Designing a minibinder for arsenate reductase from Aliicoccus persicus

Target sequence: MVKIYGYKKCSTCMKAKKFLSENNKDVTFIDMVEDRLDKDTISDVIAQSGEDIDSFFNTRGKKFKELELKDKLPAMSDDEKLDVLASDGMLIKRPITVSRDAVVIGFNENTYRETFKL

Starting binder: QSLEELEEEMREEFKKQLAFFKKKHPKYDLSKFDPNNPTEKDMDILQALMEYEGVEDDYIEKFQ

Modelled complex:
Amino acid sequence: MVKIYGYKKCSTCMKAKKFLSENNKDVTFIDMVEDRLDKDTISDVIAQSGEDIDSFFNTRGKKFKELELKDKLPAMSDDEKLDVLASDGMLIKRPITVSRDAVVIGFNENTYRETFKL
Amino acid sequence: QSLEELEEEMREEFKKQLAFFKKKHPKYDLSKFDPNNPTEKDMDILQALMEYEGVEDDYIEKFQ
């Protein structure tokens, strides 16, 4: 079973869902824009990924720019960064794909094939 | 949800996003898109345009 955190009106998120479903994966789609993720869920996904928390910010998004996060992030603690990510799903990169053994940020067919042994 | 249902939802969403983008940016020549039968490449291009012009958030807020 694989979870996709995304937004149903995001075409890239739906392509990821389609790709994994076509490859016989049982996909659970979680709309993190309409159903805001709690802080603990975000923290757990980041910890599992082994990636820097900064990697999870949607830096090209309008909300990221409006909050001036490019200039603010370097001075923020990880707990403050988690609070910001939890405040609005539009601030989180999408899609994020999670299984028992892996976290994949974004959509890439080759990465998916390698990670999920497709 | 079946793959056919998912594909239909993706086509309908493309059509809505294309109409929204054209209204916001009528000077773009998007006539080569078939709104009823987009390819995945067409979807990628529209996604990139929505991001480049900064209208994706506006679309989401309007149709959420």

Every structure and outcome here is computed, and none has been measured in a lab.

1. Problem: The binder's N36 sits in a loop and makes no lasting contact with the target. Would the swap N36D hurt how the binder sticks? Solution: No, it is predicted to help. D36 makes no lasting contact either, and binder F63 loses its backbone hydrogen bond to target K9, so the contacts leave the gain unexplained. This variant becomes the parent, the design that further swaps build on.

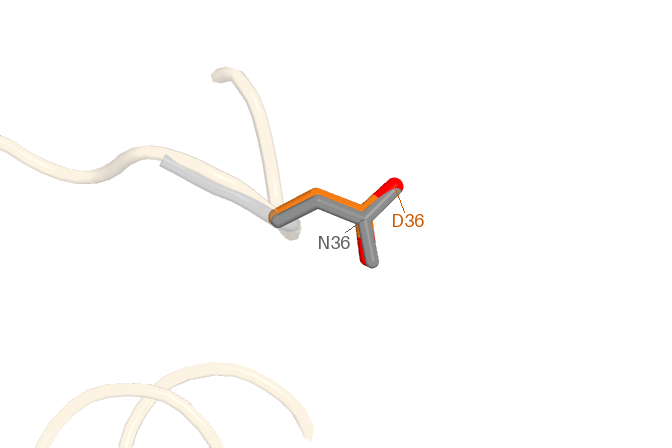
N36D, with no target residue near enough to draw; close-ups show old side chains in gray, new ones in orange and target residues in blue. The close-ups each come from a single predicted structure, whose polar contacts are dashed; the description keeps to bonds found in a majority of the models.

2. Problem: Q17 in helix 1 hydrogen-bonds to the backbone of target K9, I60 in helix 3 rests against target Y7 and M90, and the terminal Q64 grazes the target. Quick check on Q17W, I60W and Q64M: gain, loss or wash? Solution: A large predicted loss, and the parent stays. No reliable binding arrangement emerges. Two bulky tryptophans may crowd the interface, but the swaps are not tested separately.

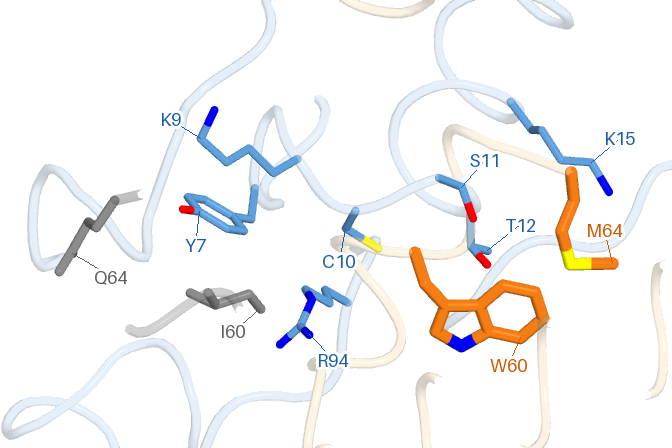
I60W and Q64M overlaid on the parent's pose, near target Y7, K9 and C10.

3. Problem: L3 in helix 1 lies against target S21 and E22, and E40 in helix 2 forms a salt bridge with target K18. D57 in helix 3 hydrogen-bonds to the backbone of target K62 and touches M90. Would L3I, E40D and D57E compromise the binder's hold? Solution: Unlikely; the predicted hold tightens, and all three are carried forward. I3 keeps the same partners, and D40 trades the salt bridge for contact with target K15. E57 bonds to the backbone of both target K62 and K63, perhaps helped by its extra length. Elsewhere, binder Q47 gains a bond to the target's S11 backbone and F63 regains its bond, so credit is hard to assign.

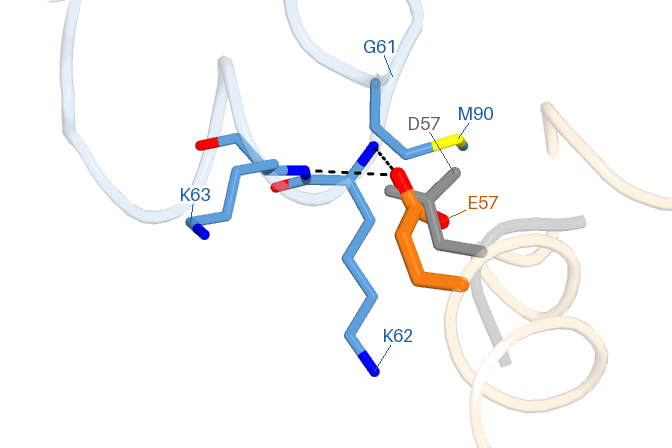
D57E beside target G61, K62, K63 and M90.

4. Problem: E7 in helix 1 lies along target K18 and forms a salt bridge with it, but also sits near the like charge of target E22. Would E7L hurt binding? Solution: Yes, it is predicted to hurt badly, and the swap is dropped. The binder shifts, L7 meets target M14 and K15, and binder Q1 loses its hydrogen bond to target K17. The salt bridge probably helps position helix 1, outweighing any repulsion.

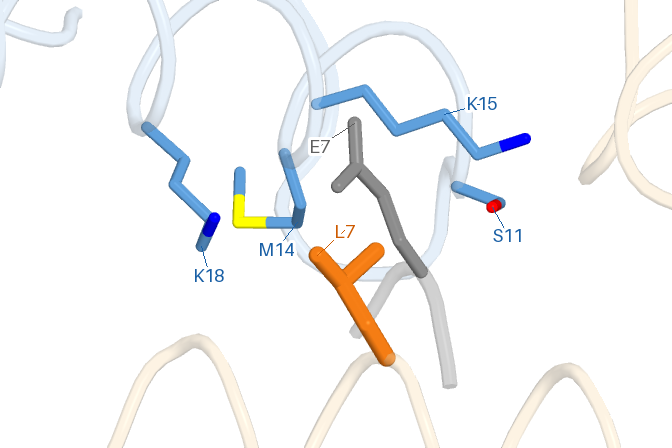
E7L near target M14, K15 and K18, with the parent overlaid on the new pose.

5. Problem: D44 in helix 2 forms a salt bridge with target K15, while E57 grips the target's K62 and K63 backbone and touches M90. Are D44E and E57N a gain, a loss or a wash? Solution: A large predicted loss, so neither is kept. The binder finds no convincing placement. Shorter, neutral asparagine may grip that backbone poorly, though the other swap could contribute.

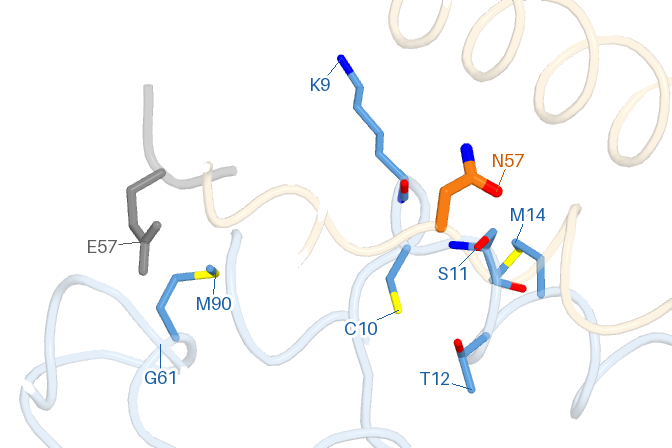
E57N overlaid on the parent's pose, with target residues including G61 and M90.

6. Problem: E12 in helix 1 has no regular target partner, and I60 rests against target Y7 and M90. Would E12K and I60A compromise the hold? Solution: Unlikely; it is predicted to tighten, and this variant becomes the parent. Binder K12 also lacks a partner, A60 touches only target Y7, and D40 loses its contact with target K15. Contacts alone don't account for the gain. A smaller side chain may let helix 3 settle better, or the charge reversal may act indirectly.

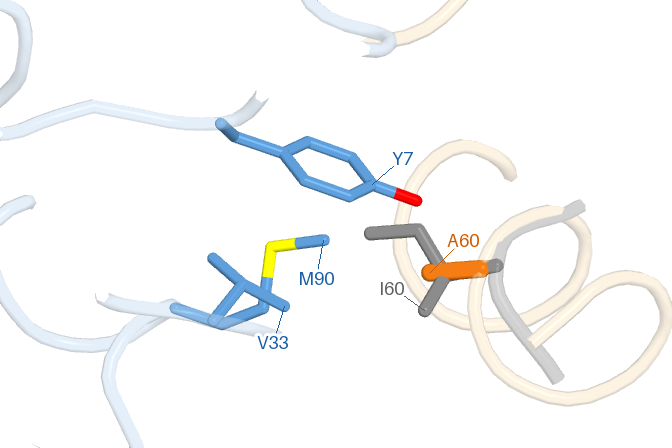
I60A with target Y7, V33 and M90.

7. Problem: Q47 in helix 2 hydrogen-bonds to the backbone of target S11, and A60 touches target Y7. Would Q47M and A60F hurt binding? Solution: Yes, severely in the prediction, and the parent stands. M47 lies against target C10 and S11 without the hydrogen bond. F60 contacts target Y7, K9, C10 and M90 and adds a backbone bond to Y7. The wider contact may fail to offset a lost polar anchor or the strain of fitting a ring.

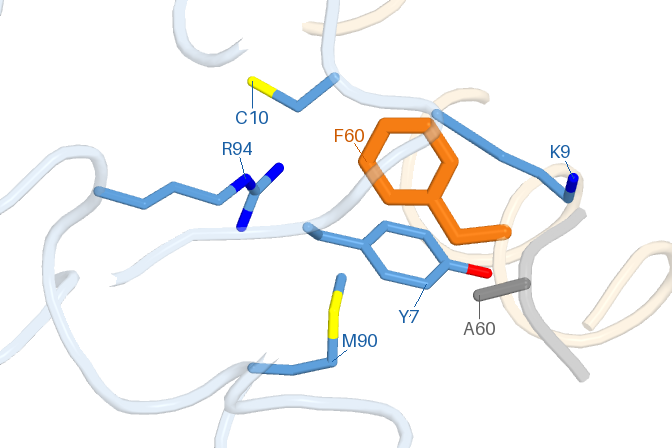
A60F among target Y7, K9, C10, M90 and R94.

8. Problem: D44 pairs with the positive charge of target K15. Is D44E alone a gain, a loss or a wash? Solution: A predicted wash, and the parent keeps D44. E44 only brushes K15, so this salt bridge seems dispensable. That points to E57N as the likelier trouble in variant 5, although the parent has since changed.

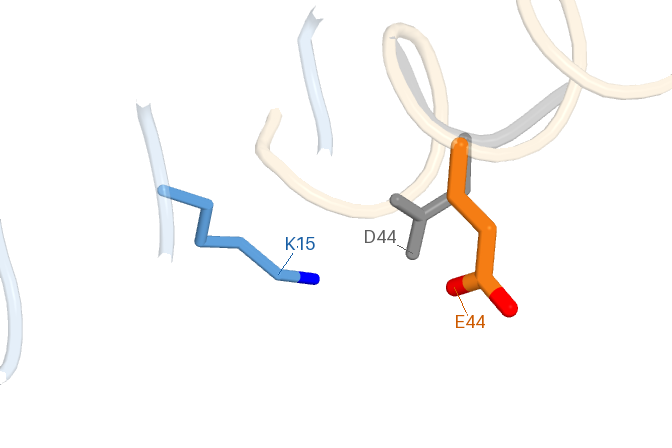
D44E beside target K15.

9. Problem: A60 touches target Y7, and Q64 skims target K9 and E34. Would A60L and Q64N compromise the hold? Solution: Yes, a weaker hold is predicted, and both are discarded. L60 reaches target Y7 and M90, while N64 stays marginal. Binder E13 gains a salt bridge to target K9, but F63 loses its bond to that residue. The result fits a preference for a small residue at binder position 60, without isolating it.

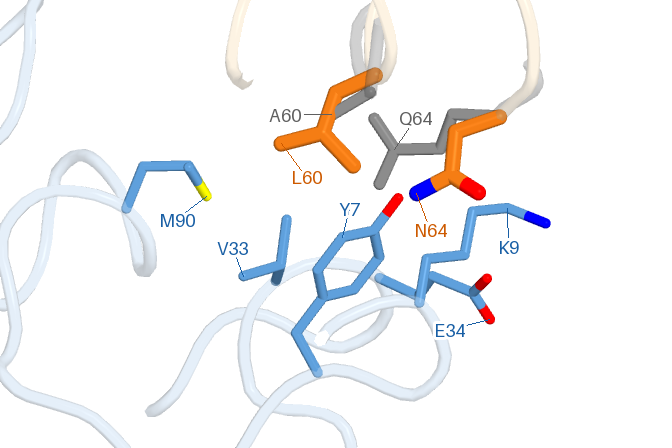
A60L and Q64N with target Y7, K9, E34 and M90.

10. Problem: I3 lies against target S21 and E22, and Q47 bonds to the target's S11 backbone. Would I3K and Q47H hurt binding? Solution: Yes, they are predicted to hurt a great deal, so the parent stays. K3 forms a salt bridge with target E22 but leaves S21, and H47 only grazes target C10, S11 and T12. Histidine's rigid ring may be unable to reproduce glutamine's hydrogen bond, though either swap could be responsible.

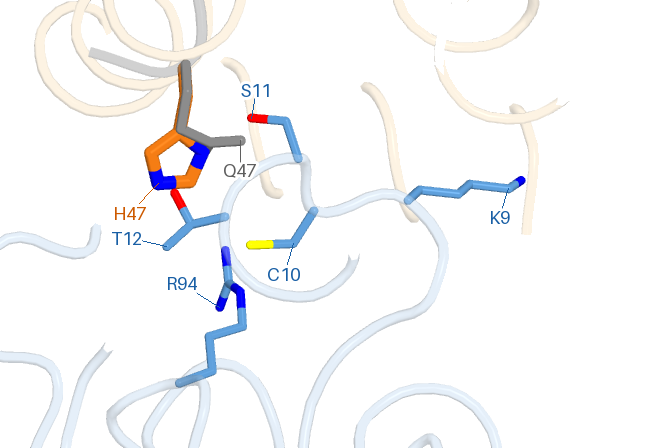
Q47H near target C10, S11 and T12.

11. Problem: Q17 bonds to the backbone of target K9, and E57 to that of target K62 and K63. Are Q17E and E57S a gain, a loss or a wash? Solution: A large predicted loss, with neither kept. No dependable complex is modelled. Glutamate lacks glutamine's hydrogen-bond donor and serine is far shorter than glutamate, so either backbone anchor may have failed.

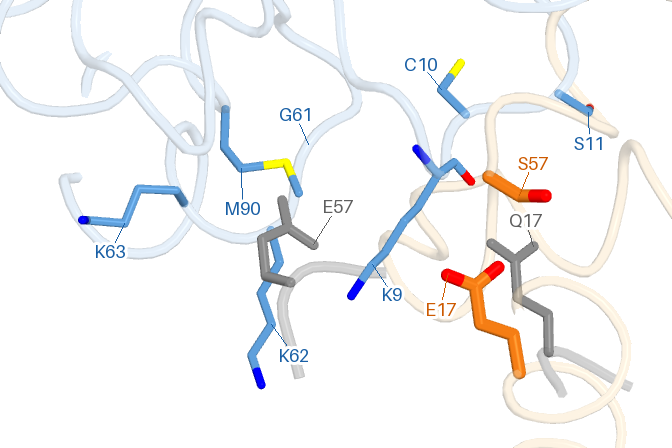
Q17E and E57S overlaid on the parent's pose, with target K9, K62, K63 and M90.

12. Problem: E51 in helix 2 forms a salt bridge with target R60. Would E51D compromise the hold? Solution: Yes, the modelled hold weakens, and E51 stays. D51 hardly reaches R60. The charge is unchanged, so the likely cause is a side chain one carbon too short.

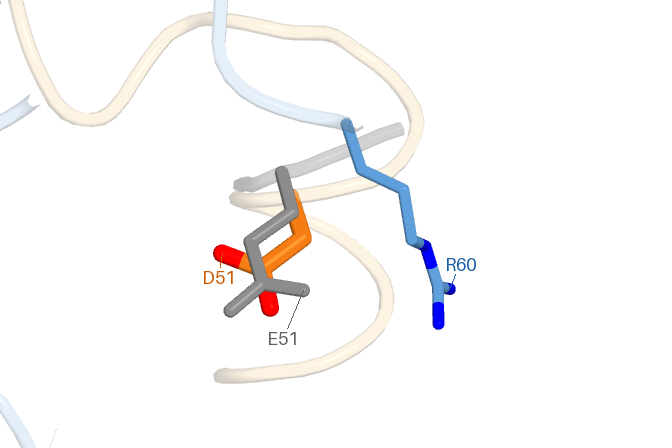
E51D beside target R60.

13. Problem: E7 pairs with target K18, and E51 with target R60. Would E7Y and E51M hurt binding? Solution: Yes, they are predicted to hurt, and both are dropped. Y7 on the binder just brushes target K18, while M51 lies against target R60 with no charge to offer. New hydrogen bonds from binder Q47 to target S11 and T12 apparently cannot replace the lost salt bridges.

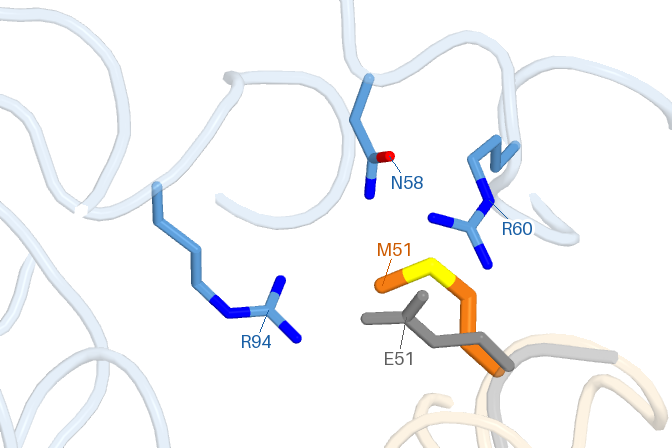
E51M with target N58, R60 and R94.

14. Problem: I3 touches target S21 and E22, M10 in helix 1 rests against target M14 and K15, and Q47 bonds to the target's S11 backbone. Are I3K, M10A and Q47D a gain, a loss or a wash? Solution: A large predicted loss, leaving the parent in place. The binder has no trustworthy docked position. Trimming two nonpolar contacts while shortening a hydrogen-bonding side chain may remove too much at once.

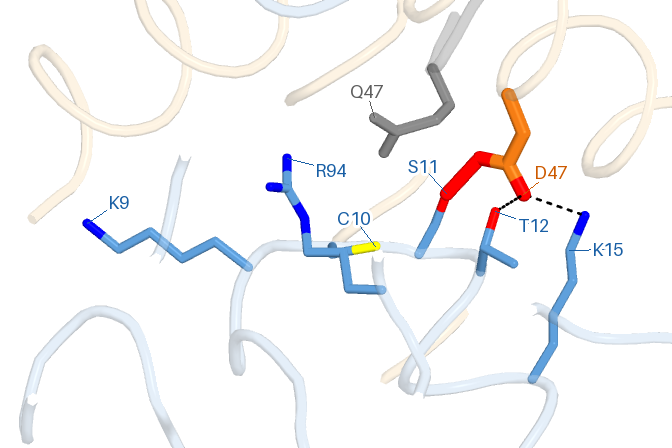
Q47D with target residues including C10, S11, T12 and K15.

15. Problem: M43 in helix 2 grazes target S11, and E57 holds the target's K62 and K63 backbone. Would M43Q and E57D compromise the hold? Solution: Yes, greatly in the prediction, and neither is kept. No credible binding mode appears. The starting binder docks with D57, so aspartate alone is an incomplete explanation. Polar Q43 might disturb the binder's own packing.

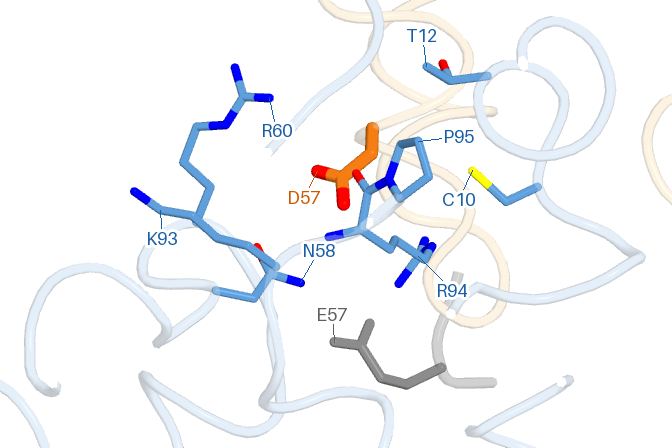
E57D overlaid on the parent's pose, with target residues including N58, R60 and R94.

16. Problem: I3 lies against target S21 and E22. Would I3L hurt binding? Solution: No, little effect is predicted, and the parent keeps I3. L3 has the same partners, so either branched nonpolar residue seems to serve. The gain in variant 3 probably owes more to its other swaps.

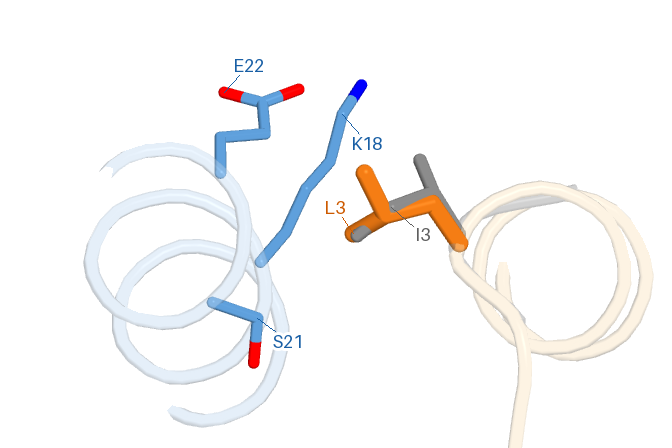
I3L beside target K18, S21 and E22.

The best design is variant 6, which carries L3I, E12K, N36D, E40D, D57E and I60A. It is predicted to bind far better than the starting binder, with a confidently modelled interface.

Final binder: QSIEELEEEMRKEFKKQLAFFKKKHPKYDLSKFDPDNPTDKDMDILQALMEYEGVEEDYAEKFQ

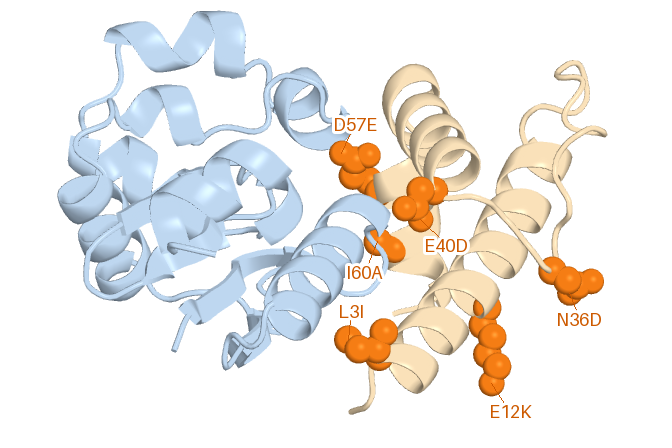
The final complex, with the target pale blue, the binder pale orange and side chains that differ from the start as orange spheres.

Against this target, the predictions favor glutamates that reach its positive side chains. The clearest cases are binder E7 at target K18 and binder E51 at target R60, each tested by a single swap. Binder position 44 accepts either acid.

They also favor long polar side chains that bond to the target's backbone: binder Q17 to target K9, Q47 to S11, and E57 to K62 and K63. Leucine or isoleucine suits binder position 3, M10 supplies nonpolar contact with target M14, and alanine appears to suit position 60 beside target Y7. Apart from position 3, these preferences rest on combined swaps and are less certain.

The predictions argue against neutralizing binder E7, shortening E51, replacing the backbone-bonding side chains or adding bulk at position 60. Extra contacts alone are a poor guide to a better predicted hold.